# Side-chain swaps in a minibinder against a nucleotidyltransferase

The target was a nucleotidyltransferase family protein from Spirochaetota.

Target sequence: MVNIPKDFRELLLLLNKNRVKYLVIEGYAVAFYGAPRFTGDMDLFIDTSKENVKRIMKSLGEFGFTDPDLSAADFETPDMIIQLGVPPLRIDFVTSIDGVSWSTAWDKKASGSLGDVSVFFIGKNELLTNKRKTGRKKDLADIEALNPD

Starting binder: QKNPTFLVVISPNPPAKNEKEREIYEEFVKDLAKIGEVTVSPGGWVKAKIKDEEKLEKAQKKFMEELKKQ

Modelled complex:
Amino acid sequence: MVNIPKDFRELLLLLNKNRVKYLVIEGYAVAFYGAPRFTGDMDLFIDTSKENVKRIMKSLGEFGFTDPDLSAADFETPDMIIQLGVPPLRIDFVTSIDGVSWSTAWDKKASGSLGDVSVFFIGKNELLTNKRKTGRKKDLADIEALNPD
Amino acid sequence: QKNPTFLVVISPNPPAKNEKEREIYEEFVKDLAKIGEVTVSPGGWVKAKIKDEEKLEKAQKKFMEELKKQ
Repeated sequence: MVNIPKDFRELLLLLNKNRVKYLVIEGYAVAFYGAPRFTGDMDLFIDTSKENVKRIMKSLGEFGFTDPDLSAADFETPDMIIQLGVPPLRIDFVTSIDGVSWSTAWDKKASGSLGDVSVFFIGKNELLTNKRKTGRKKDLADIEALNPD
Repeated sequence: QKNPTFLVVISPNPPAKNEKEREIYEEFVKDLAKIGEVTVSPGGWVKAKIKDEEKLEKAQKKFMEELKKQ
């Protein structure tokens, strides 16, 4: 079980209430498959379909992000990382990731929890594929942590 | 994702505990304006469009370090 900041919990509950399709990736996913640890940003891989983006925009409005310049088009555009807030309480919406399509990631998702909130995680194999394709030093370290052999 | 575009959104009332932290937030926005296109909505929301990941990470690291001093 991985504890999370209150703001992250509140946003995840809104996303779930509005039936948003998202997958937890990066730090929190590594913690889920490896060992529970403190991690920084919350990273969410999203379905960029118009219906899902409408649900995201609704959730963000309910959360307090009512900026008229933040548009559905931003979430529908591939190769975007939309960062809400600042460290250490930054939440990232990611519209594409290296090496793994949304449809494959969604089909292979794992169910789990962050604190008391039910969430979907990217599958372990898909997380590893993404990290191998990205290939940064920190990504290679994550691969080792997940496959210590 | 080789060259993602980063869209950084900062609310007009960030969770600054005091005047010192508010100044740190303002400096962060100034740093973002040096490395990307920054717009401010009528309600005071900051939106920064940035393509240089390394410069963004450096600005964010500086911001975090300044906050820790508080």

All structures and binding effects described here were computed, and none was measured.

## 1. Q1E/L56M

The Q1E/L56M variant was built from the starting design, the first baseline, and was predicted to be much the weaker binder. The binder's Gln1 had grazed target Asp98, whereas Glu1 found no steady partner, perhaps through charge repulsion. In the binder's second helix, Met56 only brushed target Gln83, as leucine had. Such small changes hardly explained so large a loss.

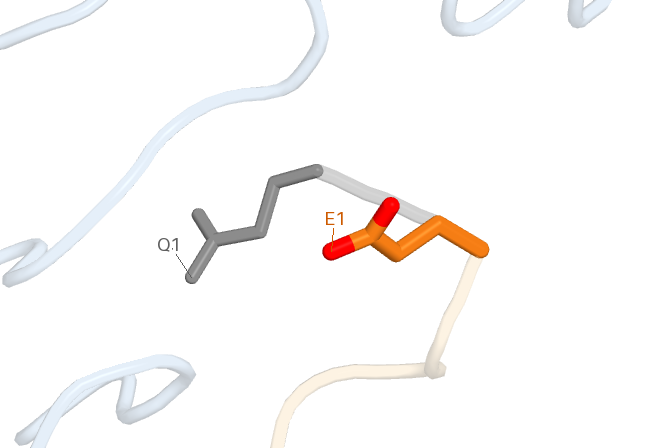
Q1E with the old binder laid onto the new pose, the old side chain gray and the new orange; target residues, blue in other close-ups, are too distant to appear. These views use one predicted model apiece and draw its polar contacts as dashes; the text follows the consensus of the predictions, so the two can differ.

## 2. T5A/Y25V/W45V

Bearing T5A/Y25V/W45V, the binder was predicted to bind far less strongly. Ala5, in its first strand, kept the backbone hydrogen bonds to target Asp79 and Ile81 but lost threonine's contact with Met80. Val25, in its first helix, no longer reached target Val86, and Val45, in its third strand, kept target Asp67 but lost Phe65. The smaller side chains probably left too much nonpolar surface uncovered.

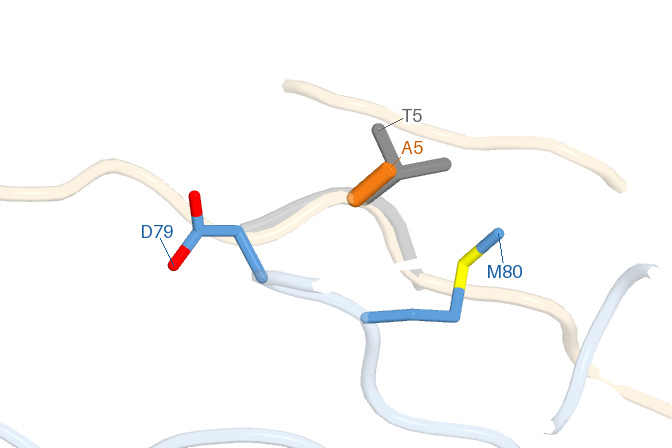
T5A beside target Asp79 and Met80.

## 3. L7I/F28L

Against the baseline, L7I/F28L won on predicted affinity, and both swaps were carried forward. The binder's Ile7 kept the backbone pairing with target Ile81 and Gln83 and still lay against Met80 and Ile82, though no longer Asp74. Leu28, in the binder's first helix, met target Val86 as phenylalanine had. Beta-branched isoleucine may have suited the paired strand, but neither swap was tested alone.

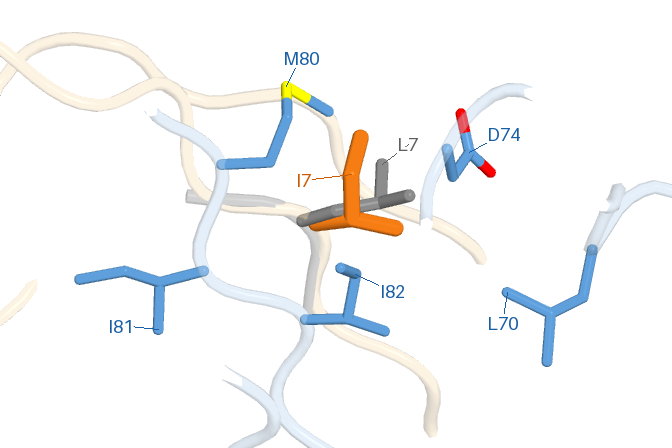
L7I among target Leu70, Asp74, Met80, Ile81 and Ile82.

## 4. P4E/L28S/L56I

Built from the new baseline, P4E/L28S/L56I was modelled as a far weaker binder. The binder's Glu4 kept proline's contact with target Ile81 but also brought its charge against Asp79. Small, polar Ser28 let go of target Val86, while Ile56 stayed marginal at target Gln83. Repulsion and lost hydrophobic cover were both plausible causes.

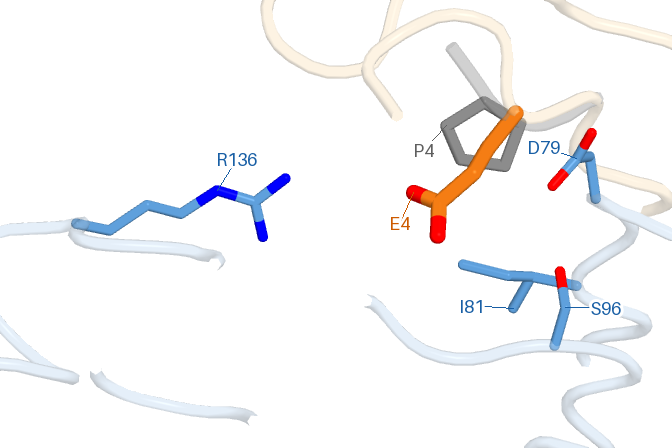
P4E with target Asp79, Ile81, Ser96 and Arg136.

## 5. Q1N/F6L/Q60H

With Q1N/F6L/Q60H, the binder was expected to bind less strongly. Gln60, in its second helix, had hydrogen-bonded to target Gln83 and Arg90; histidine kept only the Arg90 bond. The binder's first residue also lost a backbone hydrogen bond to target Asp98, while Leu6 still met target Ile81. Either missing bond could have mattered.

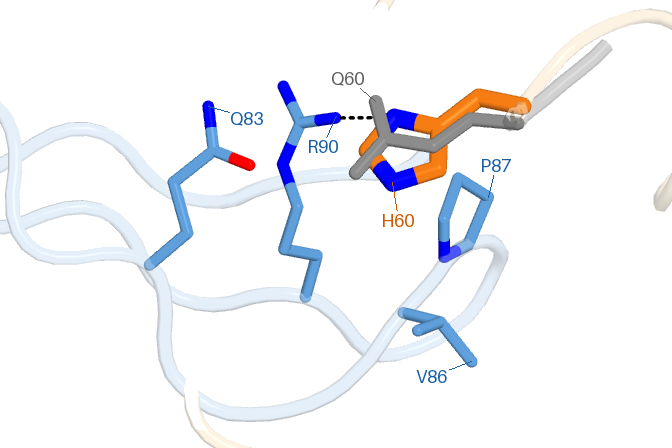
Q60H with target Gln83, Val86, Pro87 and Arg90.

## 6. K30R/Q60W

K30R/Q60W lost to the baseline on computed affinity. Binder position 30 had no steady contact before or after. Trp60 kept the hydrogen bond to target Gln83 and lay against Gly85 and Arg90, but no longer bonded to that arginine. Although binder Glu57 gained a salt bridge there, binder Ile10 and Tyr25 both came off target Val86, suggesting that the bulky ring had shifted the fit.

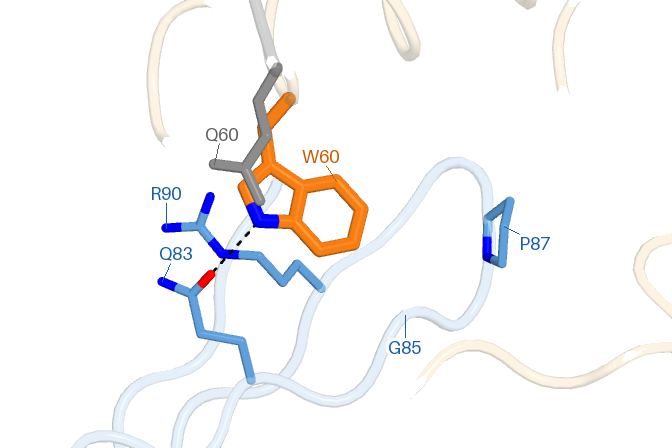
Q60W with target Gln83, Gly85, Pro87 and Arg90.

## 7. K2H/K47A

The K2H/K47A variant was predicted to be neither stronger nor weaker than the baseline, which was kept. Ala47, in the binder's third strand, gave up a salt bridge to target Asp74 and a hydrogen bond to the Asp69 backbone. His2 left target Asp79 and only grazed Asp98. The lysine's bonds may have been worth little, or been offset as binder Ile7 reached target Leu70 and Asp74.

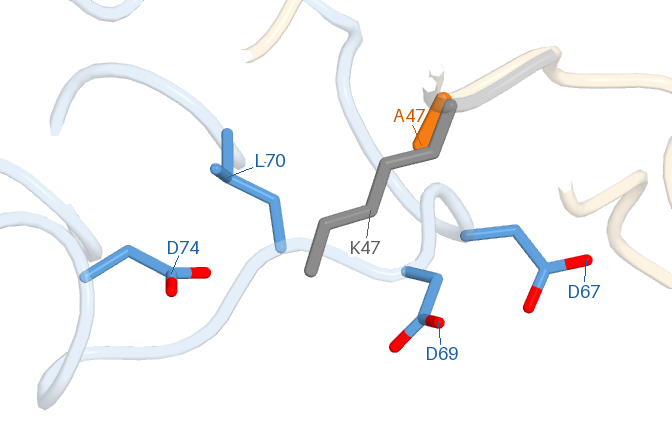
K47A with target Asp67, Asp69, Leu70 and Asp74.

## 8. K2S/Q60W/M64T

Carrying K2S/Q60W/M64T, the binder bound less strongly in the prediction. Its Ser2 gained hydrogen bonds to target Asp79 and Asp98, and Thr64 traded methionine's contact with target Pro87 for a bond to the Pro88 backbone. Trp60 again bonded to target Gln83 and leaned on Arg90. However, binder Ile10, Tyr25 and Leu28 all left target Val86, which may have outweighed the polar gains.

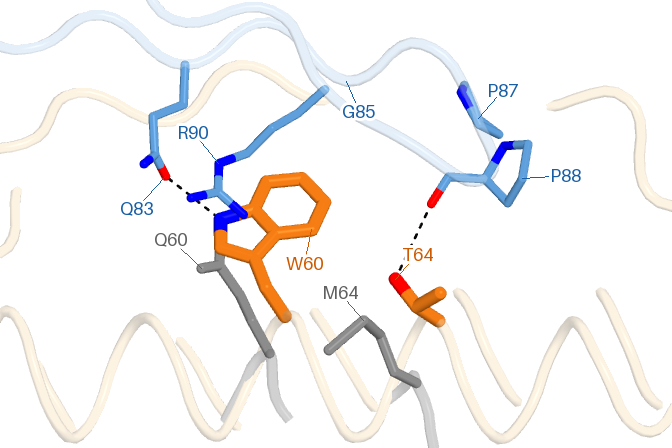
Q60W and M64T with target Gln83, Gly85, Pro87, Pro88 and Arg90.

## 9. K2R/Q60R/F63Y

Against the baseline, K2R/Q60R/F63Y lost on predicted affinity. The binder's Arg2 formed salt bridges with target Asp79 and Asp98, and Tyr63 touched target Pro87 as well as Val86. But Arg60, though still bonded to target Gln83, put a positive charge beside target Arg90, and binder Tyr25 and Leu28 lost Val86. The new bridges apparently could not compensate.

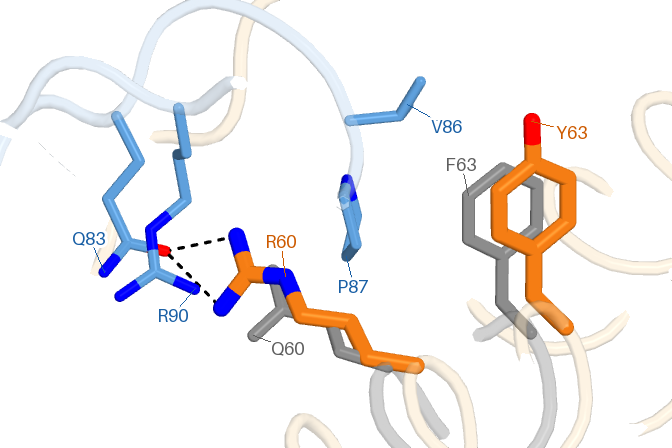
Q60R and F63Y with target Gln83, Val86, Pro87 and Arg90.

## 10. V9N/I10L

The V9N/I10L variant was computed to bind about as well as the baseline and was not kept. The binder's Asn9 preserved the strand pairing with target Gln83 and Gly85, losing Phe65 but adding a hydrogen bond to the Gln83 backbone. Leu10 rested on target Gly85 instead of Val86. The extra bond may have balanced the lost packing.

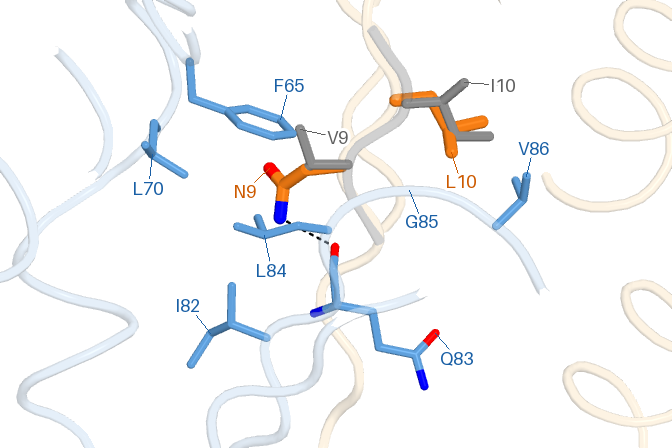
V9N and I10L with target Phe65, Leu70 and Ile82 through Val86.

## 11. E53P/F63H

Bearing E53P/F63H, the binder had essentially unchanged predicted strength, and the baseline stood. Its Glu53 had only skimmed target Arg136, so proline removed little. Further along that helix, His63 met target Val86 as phenylalanine had, suggesting that a more polar ring could serve.

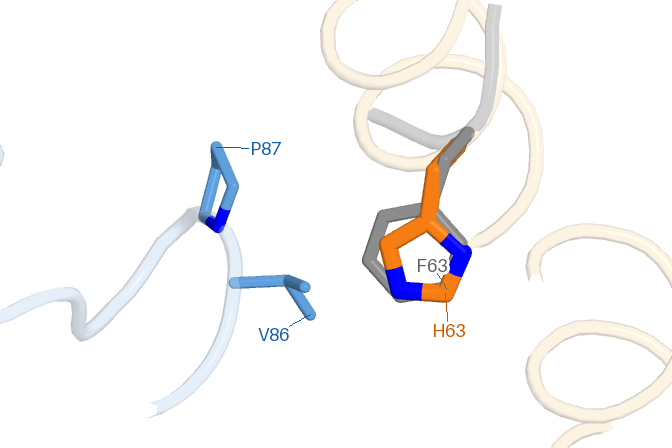
F63H beside target Val86 and Pro87.

## 12. Q1R/I10V

Q1R/I10V fell behind the baseline on modelled affinity. The binder's Arg1 lost the backbone hydrogen bond to target Asp98 and formed no salt bridge, while the shorter Val10 scarcely reached target Val86. Binder Ser41 and Trp45 also lost target Pro68 and Thr66, respectively, so the cost may have been distributed.

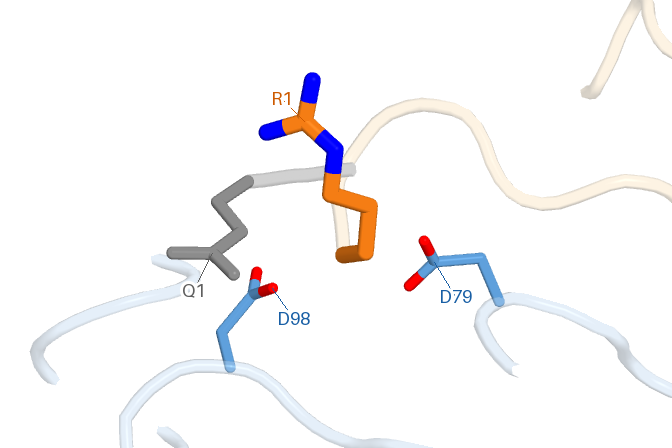
Q1R with target Asp79 and Asp98.

## 13. I7L/Q60R/M64A

Built from the same baseline, I7L/Q60R/M64A was predicted to be the weaker binder. Its restored Leu7 kept the strand pairing and regained target Asp74. Arg60 again sat near the like charge of target Arg90, and Ala64 fell short of target Pro87. Any of the three could have contributed.

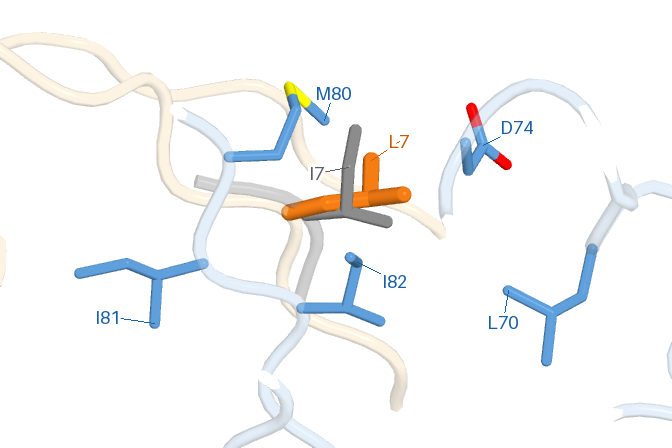
I7L among target Leu70, Asp74, Met80, Ile81 and Ile82.

## 14. I7Y/K47Y/Q60I

With I7Y/K47Y/Q60I, the binder was predicted to bind far less strongly. It could not be placed reliably on the target, so its new contacts were unknown. Tyrosine may have been too large where binder Ile7 had fitted against target Met80 and Ile82. Neither Tyr47 nor Ile60 had the chemistry to reproduce the earlier salt bridge to target Asp74 or hydrogen bonds to target Gln83 and Arg90.

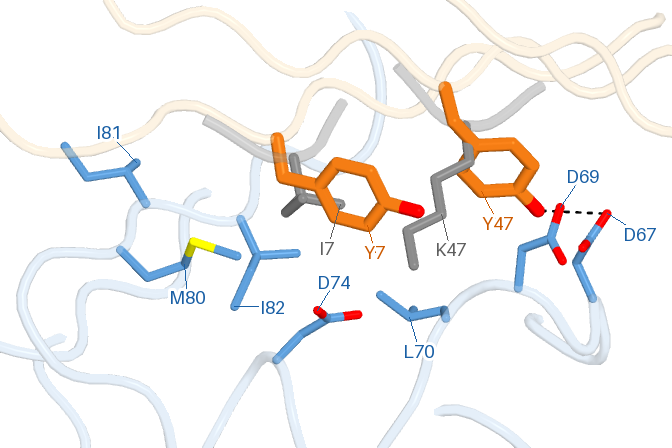
I7Y and K47Y with target Asp67, Asp69, Leu70, Asp74 and Met80 through Ile82.

## 15. V9Q/L56M

Against the baseline, V9Q/L56M lost on expected affinity. The binder's Gln9 kept its backbone pairing but exchanged target Phe65 and Leu84 for Leu70 and a hydrogen bond to Asp67. Met56 settled against target Gln83, while binder Tyr25 lost target Val86. Unlike asparagine, the longer glutamine abandoned Leu84, which may have been part of the cost.

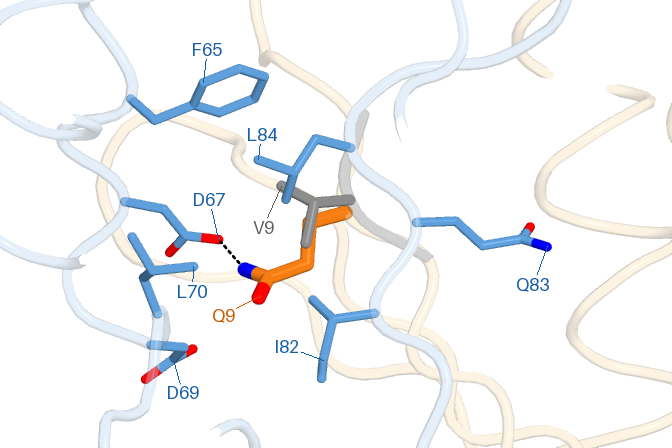
V9Q with nearby target residues, including Phe65, Asp67, Leu70 and Leu84.

## 16. S11P/Q60W/M64T

The S11P/Q60W/M64T variant was predicted to be the stronger binder and became the baseline. Pro11, in the loop after the binder's first strand, lay against target Phe65, where serine had made no steady contact. Trp60 bonded to target Gln83 and covered Val86, Pro87 and Arg90. Thr64 only brushed target Pro87, but binder Phe63 now reached it.

Q60W/M64T had fared worse alongside K2S, so context mattered. This time binder Ile10 and Tyr25 stayed on target Val86, although Leu28 left it. Proline may have steadied a fit that accommodated tryptophan, but it was never tested alone.

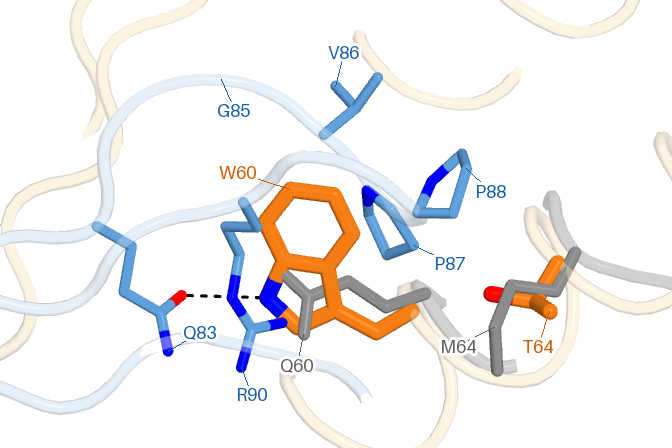
Q60W and M64T with target Gln83, Gly85 through Pro88, and Arg90.

## What the target wants from a binder

The best design, with a confidently predicted interface, was variant 16, carrying L7I/S11P/F28L/Q60W/M64T relative to the start.

Final binder: QKNPTFIVVIPPNPPAKNEKEREIYEELVKDLAKIGEVTVSPGGWVKAKIKDEEKLEKAWKKFTEELKKQ

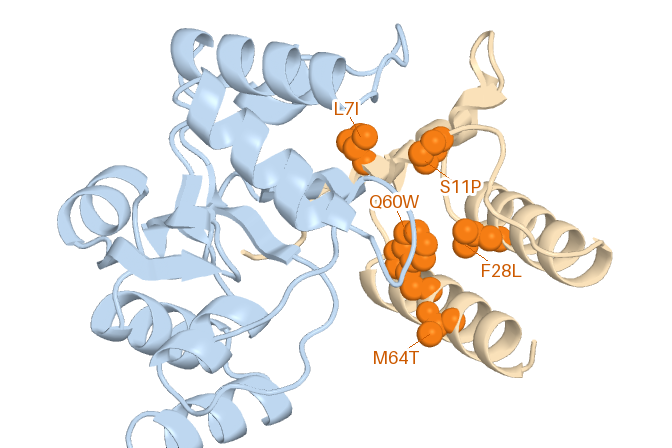
The final complex, with the target pale blue, the binder pale orange and side chains changed from the start as orange spheres.

The predictions favored a binder strand paired through positions 5, 7 and 9 with the target backbone from Asp79 to Gly85. Around it, they favored nonpolar cover: binder Ile7 against target Met80 and Ile82, and binder Val9, Pro11 and Trp45 around target Phe65, though asparagine was tolerated at 9.

Target Val86 and Pro87 formed the other main patch, best served by binder Ile10, Tyr25 and a ring at 63. Every variant seen to lose the Tyr25 contact had weaker predicted binding. At binder position 60, the predictions favored glutamine or, in a suitable context, tryptophan, both bonding to target Gln83.

They disfavored variants that shrank the binder's nonpolar side chains at 25, 28 or 45 to valine or serine, or that placed like charges near target Arg90, Asp79 or Asp98. Extra polar bonds from binder position 2 did not rescue designs that had lost central packing.